# Replacements in a nanobody against a BolA family regulator

Target, a bacterial BolA family transcriptional regulator: MMEPAAVQALIQAKIPDSLAIVADEAGDKEHFSADVISPSFEGLSRIQQHQLVYKALDGLVGGAIHALALRTWTPSRWASRA
Starting design, a nanobody: QVQLVESGGGLVQAGGSLRLSCAASGATFSELIMTWFRQAPGKEREFVAAVREDGISTTYLPSVKGRFTISRDNAKNTVYLQMSSLKPEDTAVYYCGGLKVSYYSLRDQKYYWGQGTQVTVSS

Without any experiment at the bench, both the structures and the outcomes below were computed. Whether any of these designs really binds is unknown. Residue numbers simply count along each chain as shown, not by an antibody numbering scheme.

The site on the target combined a greasy strand, L19 to A23, with S33, A34 and D35 beside it. Helical residues P4, A5, Q8 and Q12 lay on one side, and P75, W78 and A79 on another. The acidic pair D24 and E25 and the basic R81 added charge in the loops.

In the starting design, CDR3 carried much of the contact. L99, V101 and L106 packed against I21, with L99 also meeting W78 and L106 reaching A23, S33 and A34. Y103 packed on P4 and A5 and paired backbone to backbone with D24. In CDR2, R52 hydrogen-bonded to Q12 and to the backbone of A20, while T59 packed on D17 and S18. I33 in CDR1 covered L19, and framework residues F37 and F47 met W78, A79 and P75.

## S57A + Y104R + Y111E

The first design replaced three binder residues. S57 in CDR2 lightly touched Q12; Y104 in CDR3 grazed A23, D24 and E25; Y111, late in CDR3, skimmed W78 and R81.

Carrying S57A + Y104R + Y111E, the binder was predicted to attach to the target more firmly, and this design became the reference. A57 and R104 kept the light contacts of their predecessors, while E111 formed a salt bridge with R81. That pairing of opposite charges is a plausible source of the gain, but the three replacements came together and none can be credited alone.

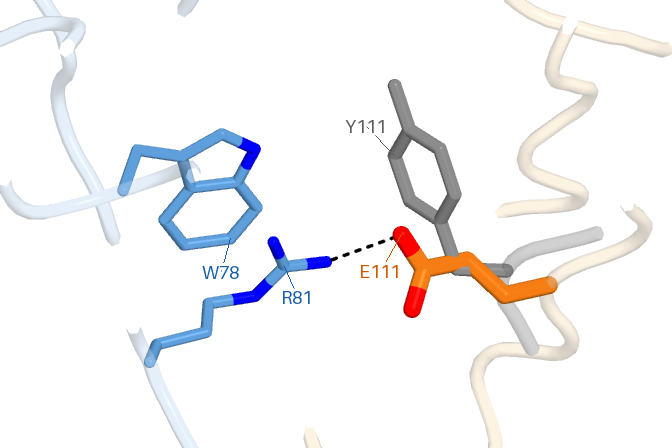
Close-up of Y111E, with the old side chain in gray, the new one in orange, and target residues W78 and R81 in blue. These views use one predicted model apiece and draw its polar contacts as dashes; the text follows the consensus of the predictions, so the two can differ.

## Y103D + R104K + L106F

All three replacements fell in CDR3. In the reference, Y103 packed on P4 and A5, hydrogen-bonded to Q8 and paired with the backbone of D24. R104 grazed A23, D24 and E25. L106 packed on I21, A23, S33 and A34, and its backbone hydrogen-bonded to E25.

Relative to the reference, Y103D + R104K + L106F was predicted to weaken the association with the target severely, so the reference stood. The model gave no trustworthy placement for this design, leaving no new contacts to read. An acidic side chain suits the greasy P4 and A5 poorly, which may have contributed, though the shares of the three changes cannot be separated.

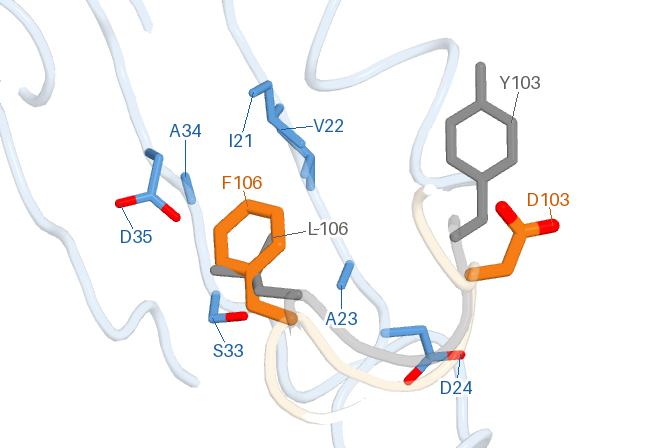
Close-up of L106F and Y103D, with target residues I21, V22, A23, D24, S33, A34 and D35.

## L99A

L99, near the start of CDR3, made light contact with I21 and W78 in the reference. Alanine kept the nonpolar character but removed most of the side chain.

Entry for the L99A variant of this binder. Predicted verdict: badly impaired binder. The reference was kept. Again the model offered no dependable placement, so contacts for A99 could not be described. The likely reason is lost bulk: alanine is too small to fill leucine's place between I21 and W78.

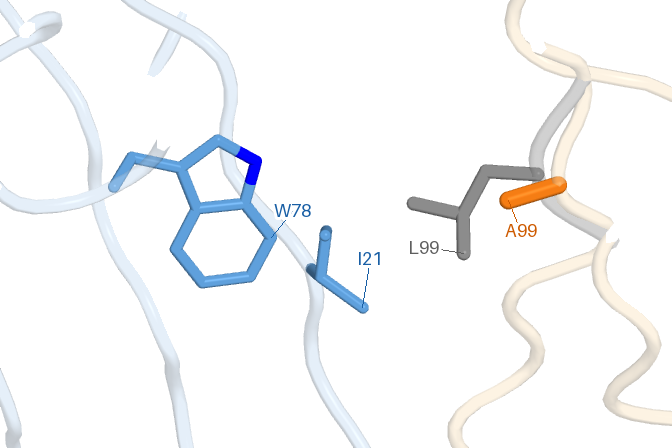
Close-up of L99A laid onto the earlier design's pose, with target residues I21 and W78.

## A50V + T58M + R104Y

Two replacements sat in CDR2 and one in CDR3. A50 brushed L19, T58 brushed P16, D17 and S18, and R104 lay lightly against A23, D24 and E25.

Relative to the reference, A50V + T58M + R104Y was predicted to make the interaction with the target weaker, and it was not carried forward. V50 and M58 held no steady contact, while Y104 touched the same three residues as R104 had. Contacts from R52 and Y103 to Q8 disappeared, as did a salt bridge between R107 and E25. The larger CDR2 side chains may have disturbed the fit, but this design alone could not show which change mattered.

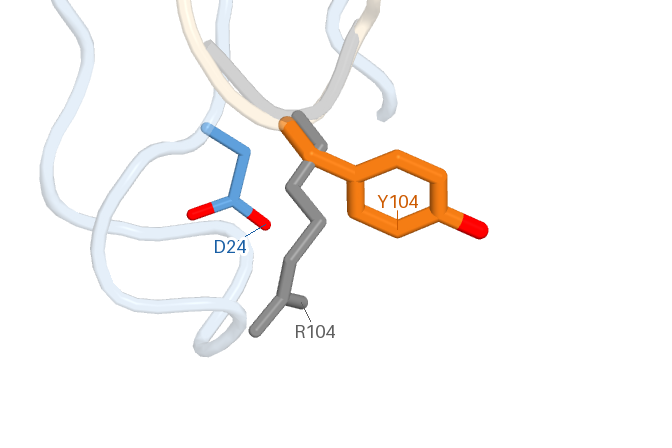
Close-up of R104Y in the triple replacement, with target residue D24.

## Y103V

Y103 was replaced on its own, giving up an aromatic ring and a hydroxyl for a small, branched, nonpolar side chain. The tyrosine packed on P4 and A5, hydrogen-bonded to Q8 and paired with the backbone of D24.

Carrying Y103V, the binder was predicted to attach to the target with equal firmness. The reference stayed in place. V103 still packed on P4 and kept the backbone pairing with D24, and R52 gained a hydrogen bond to Q8. Contacts from S105 and R107 to E25 were lost. The surviving nonpolar contact and backbone pairing may have been enough to hold this part of the loop.

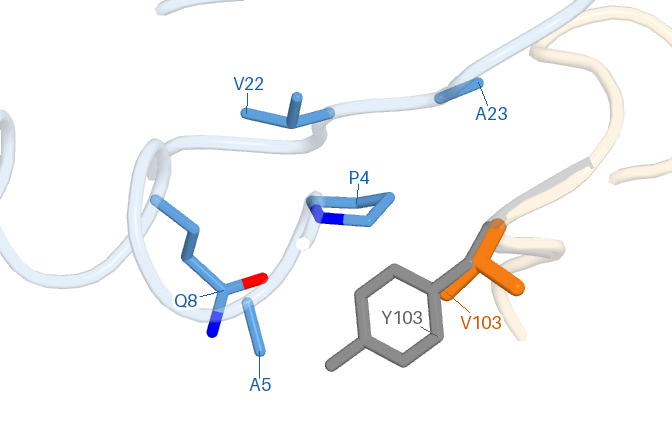
Close-up of Y103V, with target residues P4, A5, Q8, V22 and A23.

## R104Y

This design returned position 104 to its starting residue, with nothing else changed. R104 rested lightly on A23, D24 and E25.

Relative to the reference, R104Y was not predicted to alter the association with the target, and the reference remained. Y104 made the same light contacts. Arginine's positive charge near D24 and E25 therefore seemed to add little. The result also shifts suspicion for the earlier A50V + T58M + R104Y loss toward its CDR2 changes.

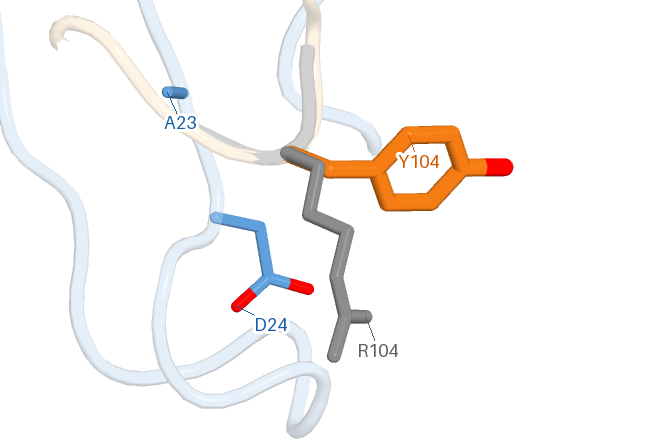
Close-up of R104Y as a single replacement, with target residues A23 and D24.

## E53W + A57S + R104Y

E53 in CDR2 had no steady contact with the target. A57 lightly touched Q12, and R104 made its usual light contacts with A23, D24 and E25.

Entry for the E53W + A57S + R104Y variant of this binder. Predicted verdict: impaired binder. It was set aside. W53 only grazed Q8, S57 lost its steady contact, and Y104 matched R104. R52 and Y103 let go of Q8, and P62 no longer packed on P39. Since R104Y alone had been neutral, the loss more likely came from E53W, A57S or both; tryptophan's bulk is one possible cause.

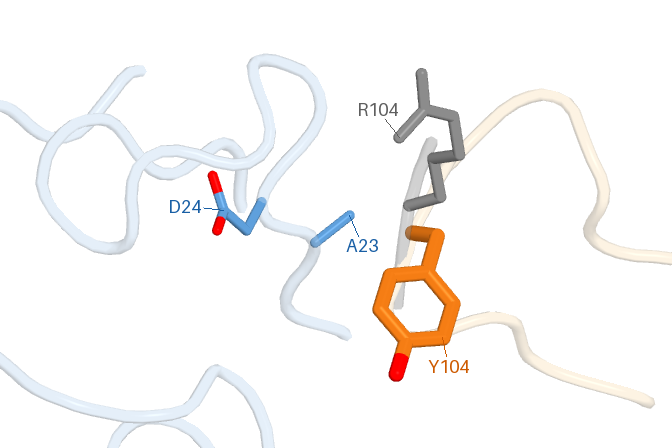
Close-up of R104Y in the design that also carried E53W and A57S, with target residues A23 and D24.

## S102E

S102 in CDR3 lightly touched V22 and A23. Glutamate was longer and brought a negative charge.

Relative to the reference, S102E was predicted to make the interaction with the target neither stronger nor weaker, so the reference was unchanged. E102 kept only a light contact with A23, and R52 stopped packing on Q8. With so little contact before or after, the side chain at 102 probably had small direct influence.

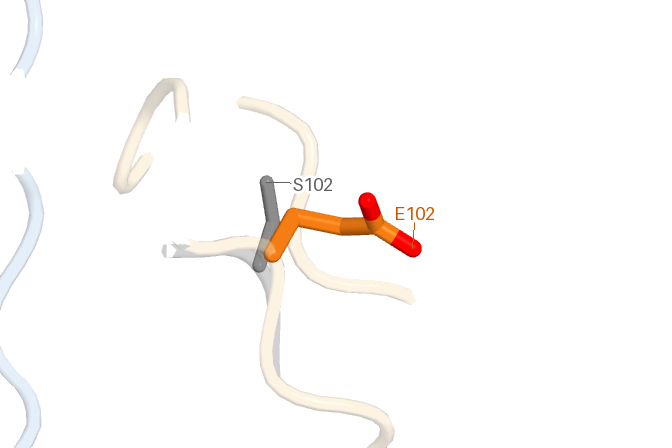
Close-up of S102E, with no target residue close enough to be drawn.

## R107H

R107, in CDR3, formed a salt bridge with E25. Histidine was smaller and less reliably charged.

Carrying R107H, the binder was predicted to attach to the target with equal firmness, and the reference was retained. H107 merely touched E25. The salt bridge could thus be given up without a predicted cost, perhaps because it had contributed little overall.

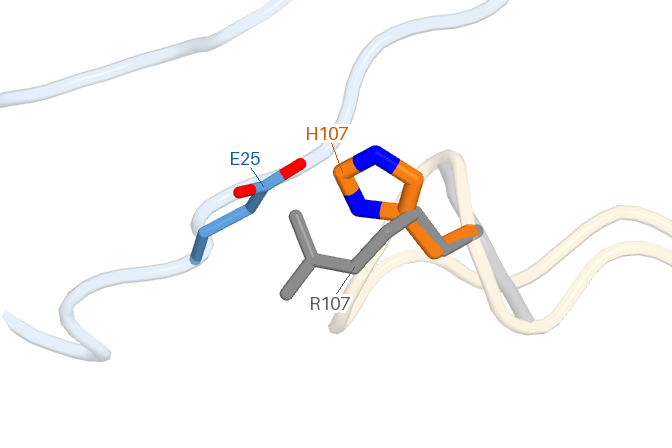
Close-up of R107H, with target residue E25.

## S105E

S105 packed on E25. The replacement put a larger, acidic side chain in its place.

Relative to the reference, S105E was predicted to weaken the association with the target, and the reference stood. E105 lay close to E25, two negative charges side by side, and repulsion between them is the likely reason. R107's salt bridge with E25 also vanished, although R107H had shown that losing it need not be costly.

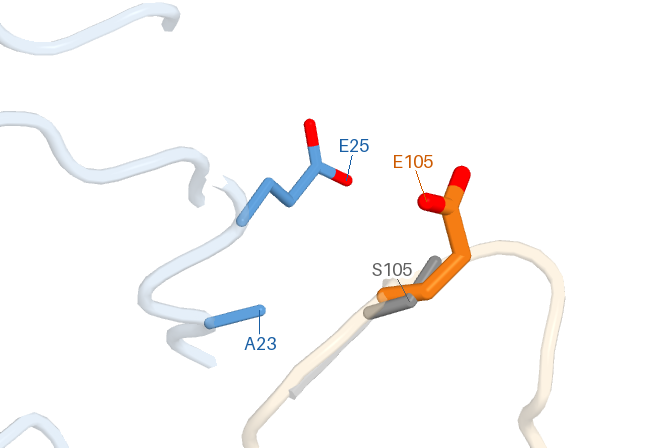
Close-up of S105E, with target residues A23 and E25.

## Q109N

Q109 in CDR3 lightly touched I21 and D35. Asparagine kept the same polar amide on a shorter side chain.

Entry for the Q109N variant of this binder. Predicted verdict: improved binder. It became the new reference. N109 touched only I21, and contacts from R52 to Q8 and from S105 to E25 were lost. The visible contacts do not explain the gain.

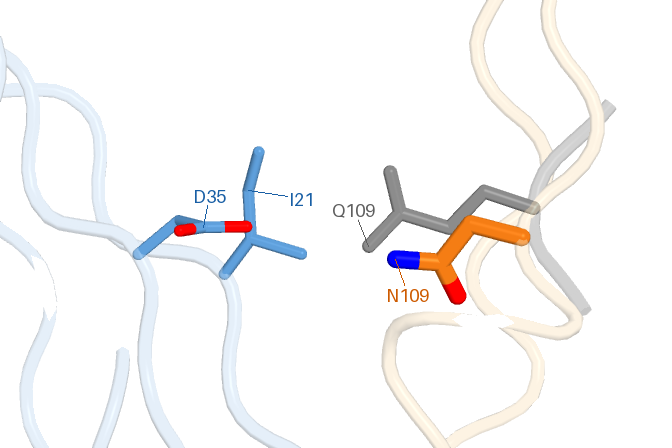
Close-up of Q109N, with target residues I21 and D35.

## E53Q

E53 again had no steady target contact. Glutamine was nearly the same size but uncharged.

Relative to the reference, E53Q was predicted to make the interaction with the target weaker, and it was not adopted. Q53 made no steady contact either, and S105 regained its packing on E25. Nothing in these contacts accounts for the loss.

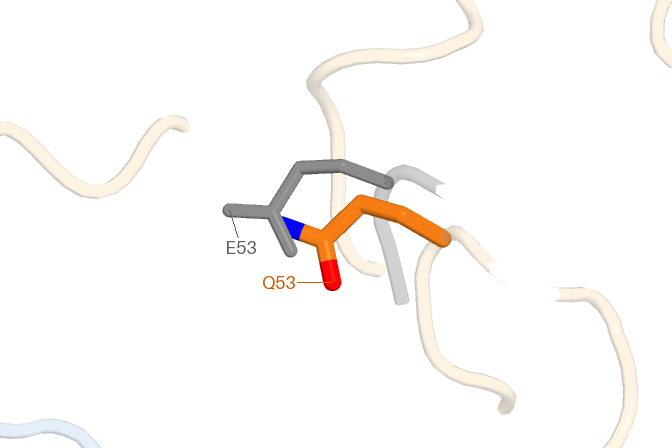
Close-up of E53Q, with no target residue close enough to be drawn.

## R52N

R52 in CDR2 hydrogen-bonded to Q12 and to the backbone of A20, and it packed on L19. Asparagine was much shorter and had no charge.

Carrying R52N, the binder was predicted to attach to the target more firmly, and it became the reference. N52 only skimmed Q12 and L19. Elsewhere, F47 packed on W78, E53 hydrogen-bonded to Q8, and A57 packed on Q12. The smaller side chain may have let these neighbors settle closer, repaying the contacts that arginine gave up.

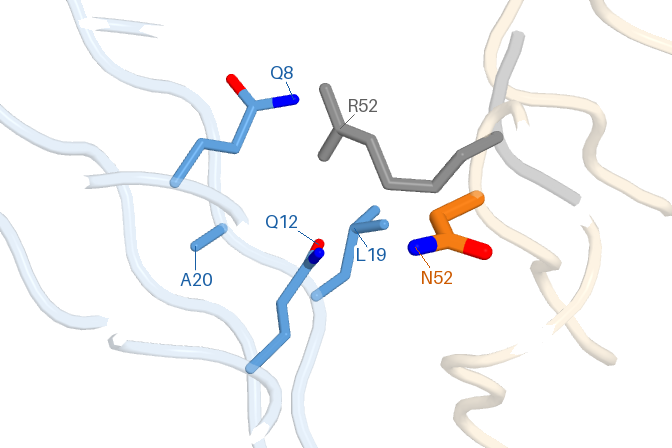
Close-up of R52N, with target residues Q8, Q12, L19 and A20.

## S102N

In this reference, S102 had no steady target contact. Asparagine was larger but still polar and uncharged.

Relative to the reference, S102N was predicted to weaken the association with the target, so the reference was kept. N102 also lacked a steady contact. I33 gained packing on I21 and K65 a salt bridge with D17, but E53 lost its hydrogen bond to Q8 and T59 its contacts with D17 and S18. Any effect was probably indirect, through those losses.

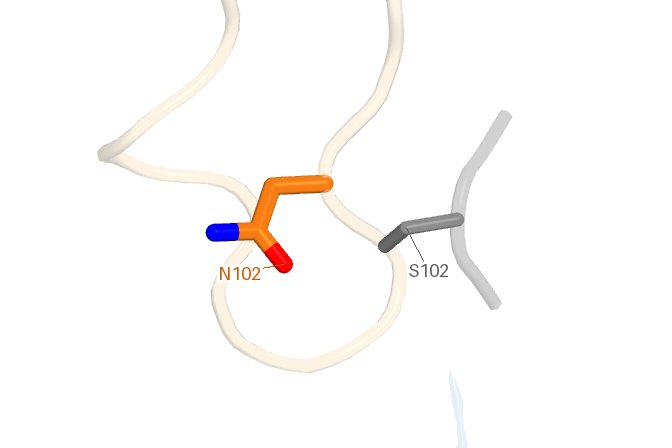
Close-up of S102N, with no target residue close enough to be drawn.

## Y103M

Y103 packed on P4 and A5 and paired with the backbone of D24. Methionine offered a flexible, nonpolar side chain without the ring.

Entry for the Y103M variant of this binder. Predicted verdict: severely impaired binder. The reference stood. M103 still packed on P4 and kept its pairing with D24, much as V103 had in the earlier, neutral design, so losing the ring cannot by itself explain the drop. T59 did lose its packing on D17 and its hydrogen bonds to the backbones of S18 and L19, which may be part of the answer.

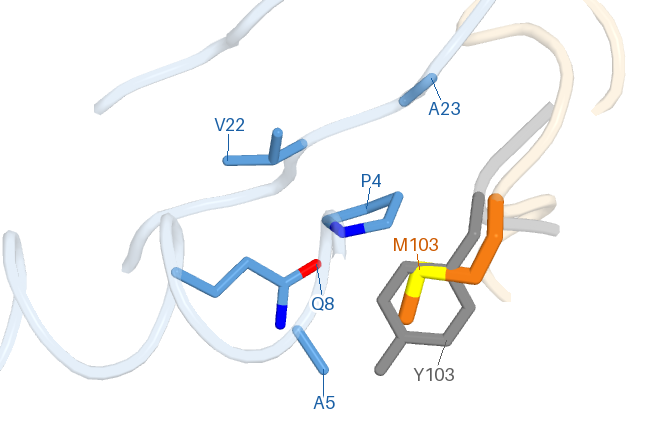
Close-up of Y103M, with target residues P4, A5, Q8, V22 and A23.

## L106V

L106 packed on I21, V22, A23, S33 and A34. Valine was also nonpolar but shorter.

Relative to the reference, L106V was predicted to make the interaction with the target weaker, and it was not carried forward. V106 made only light contacts with A23, E25, S33, D35 and R71. R104 gained a backbone pairing with E25, while T59 lost its hold on D17 and S18. The shorter side chain probably filled the greasy patch less well.

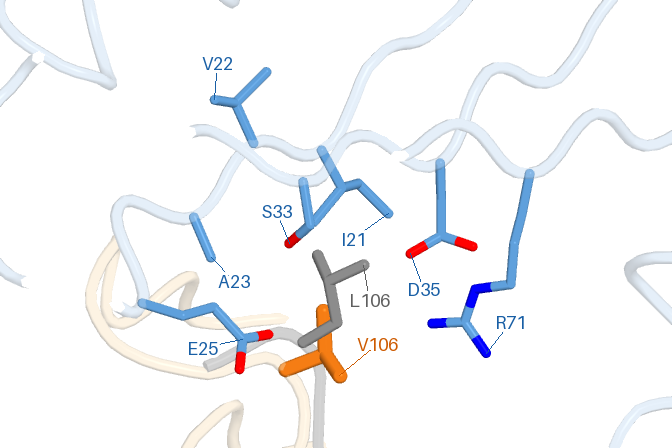
Close-up of L106V, with target residues I21, V22, A23, E25, S33, D35 and R71.

## S105G

S105 packed on E25. Glycine removed its side chain altogether.

Carrying S105G, the binder was predicted to attach to the target less firmly, and the reference was kept. G105 only grazed A23 and E25. Losing the small side chain that rested on E25 is the likely reason.

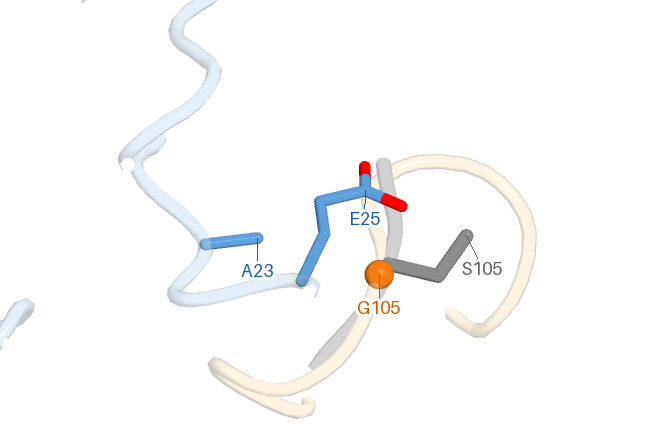
Close-up of S105G, with target residues A23 and E25.

## The final design

The best design was therefore the reference set by R52N. It differed from the start by R52N, S57A, Y104R, Q109N and Y111E, and was predicted to bind far better than the starting design.

Final design: QVQLVESGGGLVQAGGSLRLSCAASGATFSELIMTWFRQAPGKEREFVAAVNEDGIATTYLPSVKGRFTISRDNAKNTVYLQMSSLKPEDTAVYYCGGLKVSYRSLRDNKEYWGQGTQVTVSS

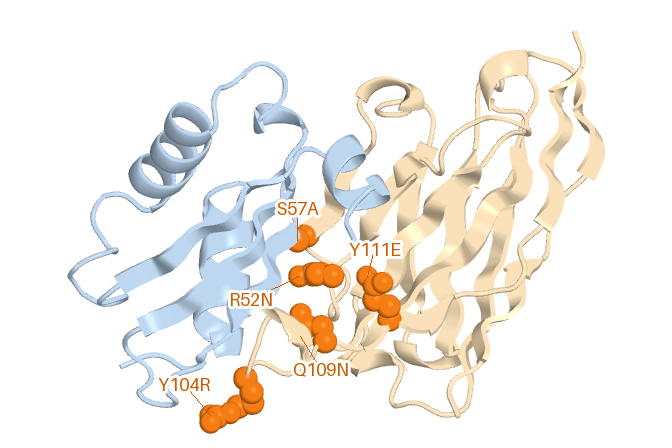
The whole final complex, with the target in pale blue, the binder in pale orange, and the side chains that differ from the start as orange spheres.

## What this target wants from a binder

The predictions favor a CDR3 that lays nonpolar side chains over the target's strand. Leucine suited positions 99 and 106: shortening either one was costly, drastically so at 99. V101 and I33 also packed on this strand, but neither was replaced.

Position 103 favored tyrosine. Valine matched it in an earlier reference, methionine did much worse in a later one, and aspartate appeared only in a failed triple replacement. An aromatic ring is therefore not a proven need.

Beside E25, position 105 favored a small, polar serine over glycine or an acidic residue. Positive charge near the acidic loop was no sure benefit, since R104Y and R107H were both neutral. At the other edge, E111 paired with R81, a sensible match of charges whose own contribution was never isolated.

In CDR2, the predictions favored a short asparagine at 52 and glutamate at 53. Larger side chains at 50, 53 and 58 appeared only in losing combinations, so caution about bulk there is reasonable but unproven. T59, never replaced, held D17, S18 and L19 in the final design, and its contacts are worth protecting.

Position 109 favored asparagine for reasons the contacts do not reveal. Position 102 tolerated glutamate in one reference but not asparagine in another, a reminder that a residue with little direct contact can still matter.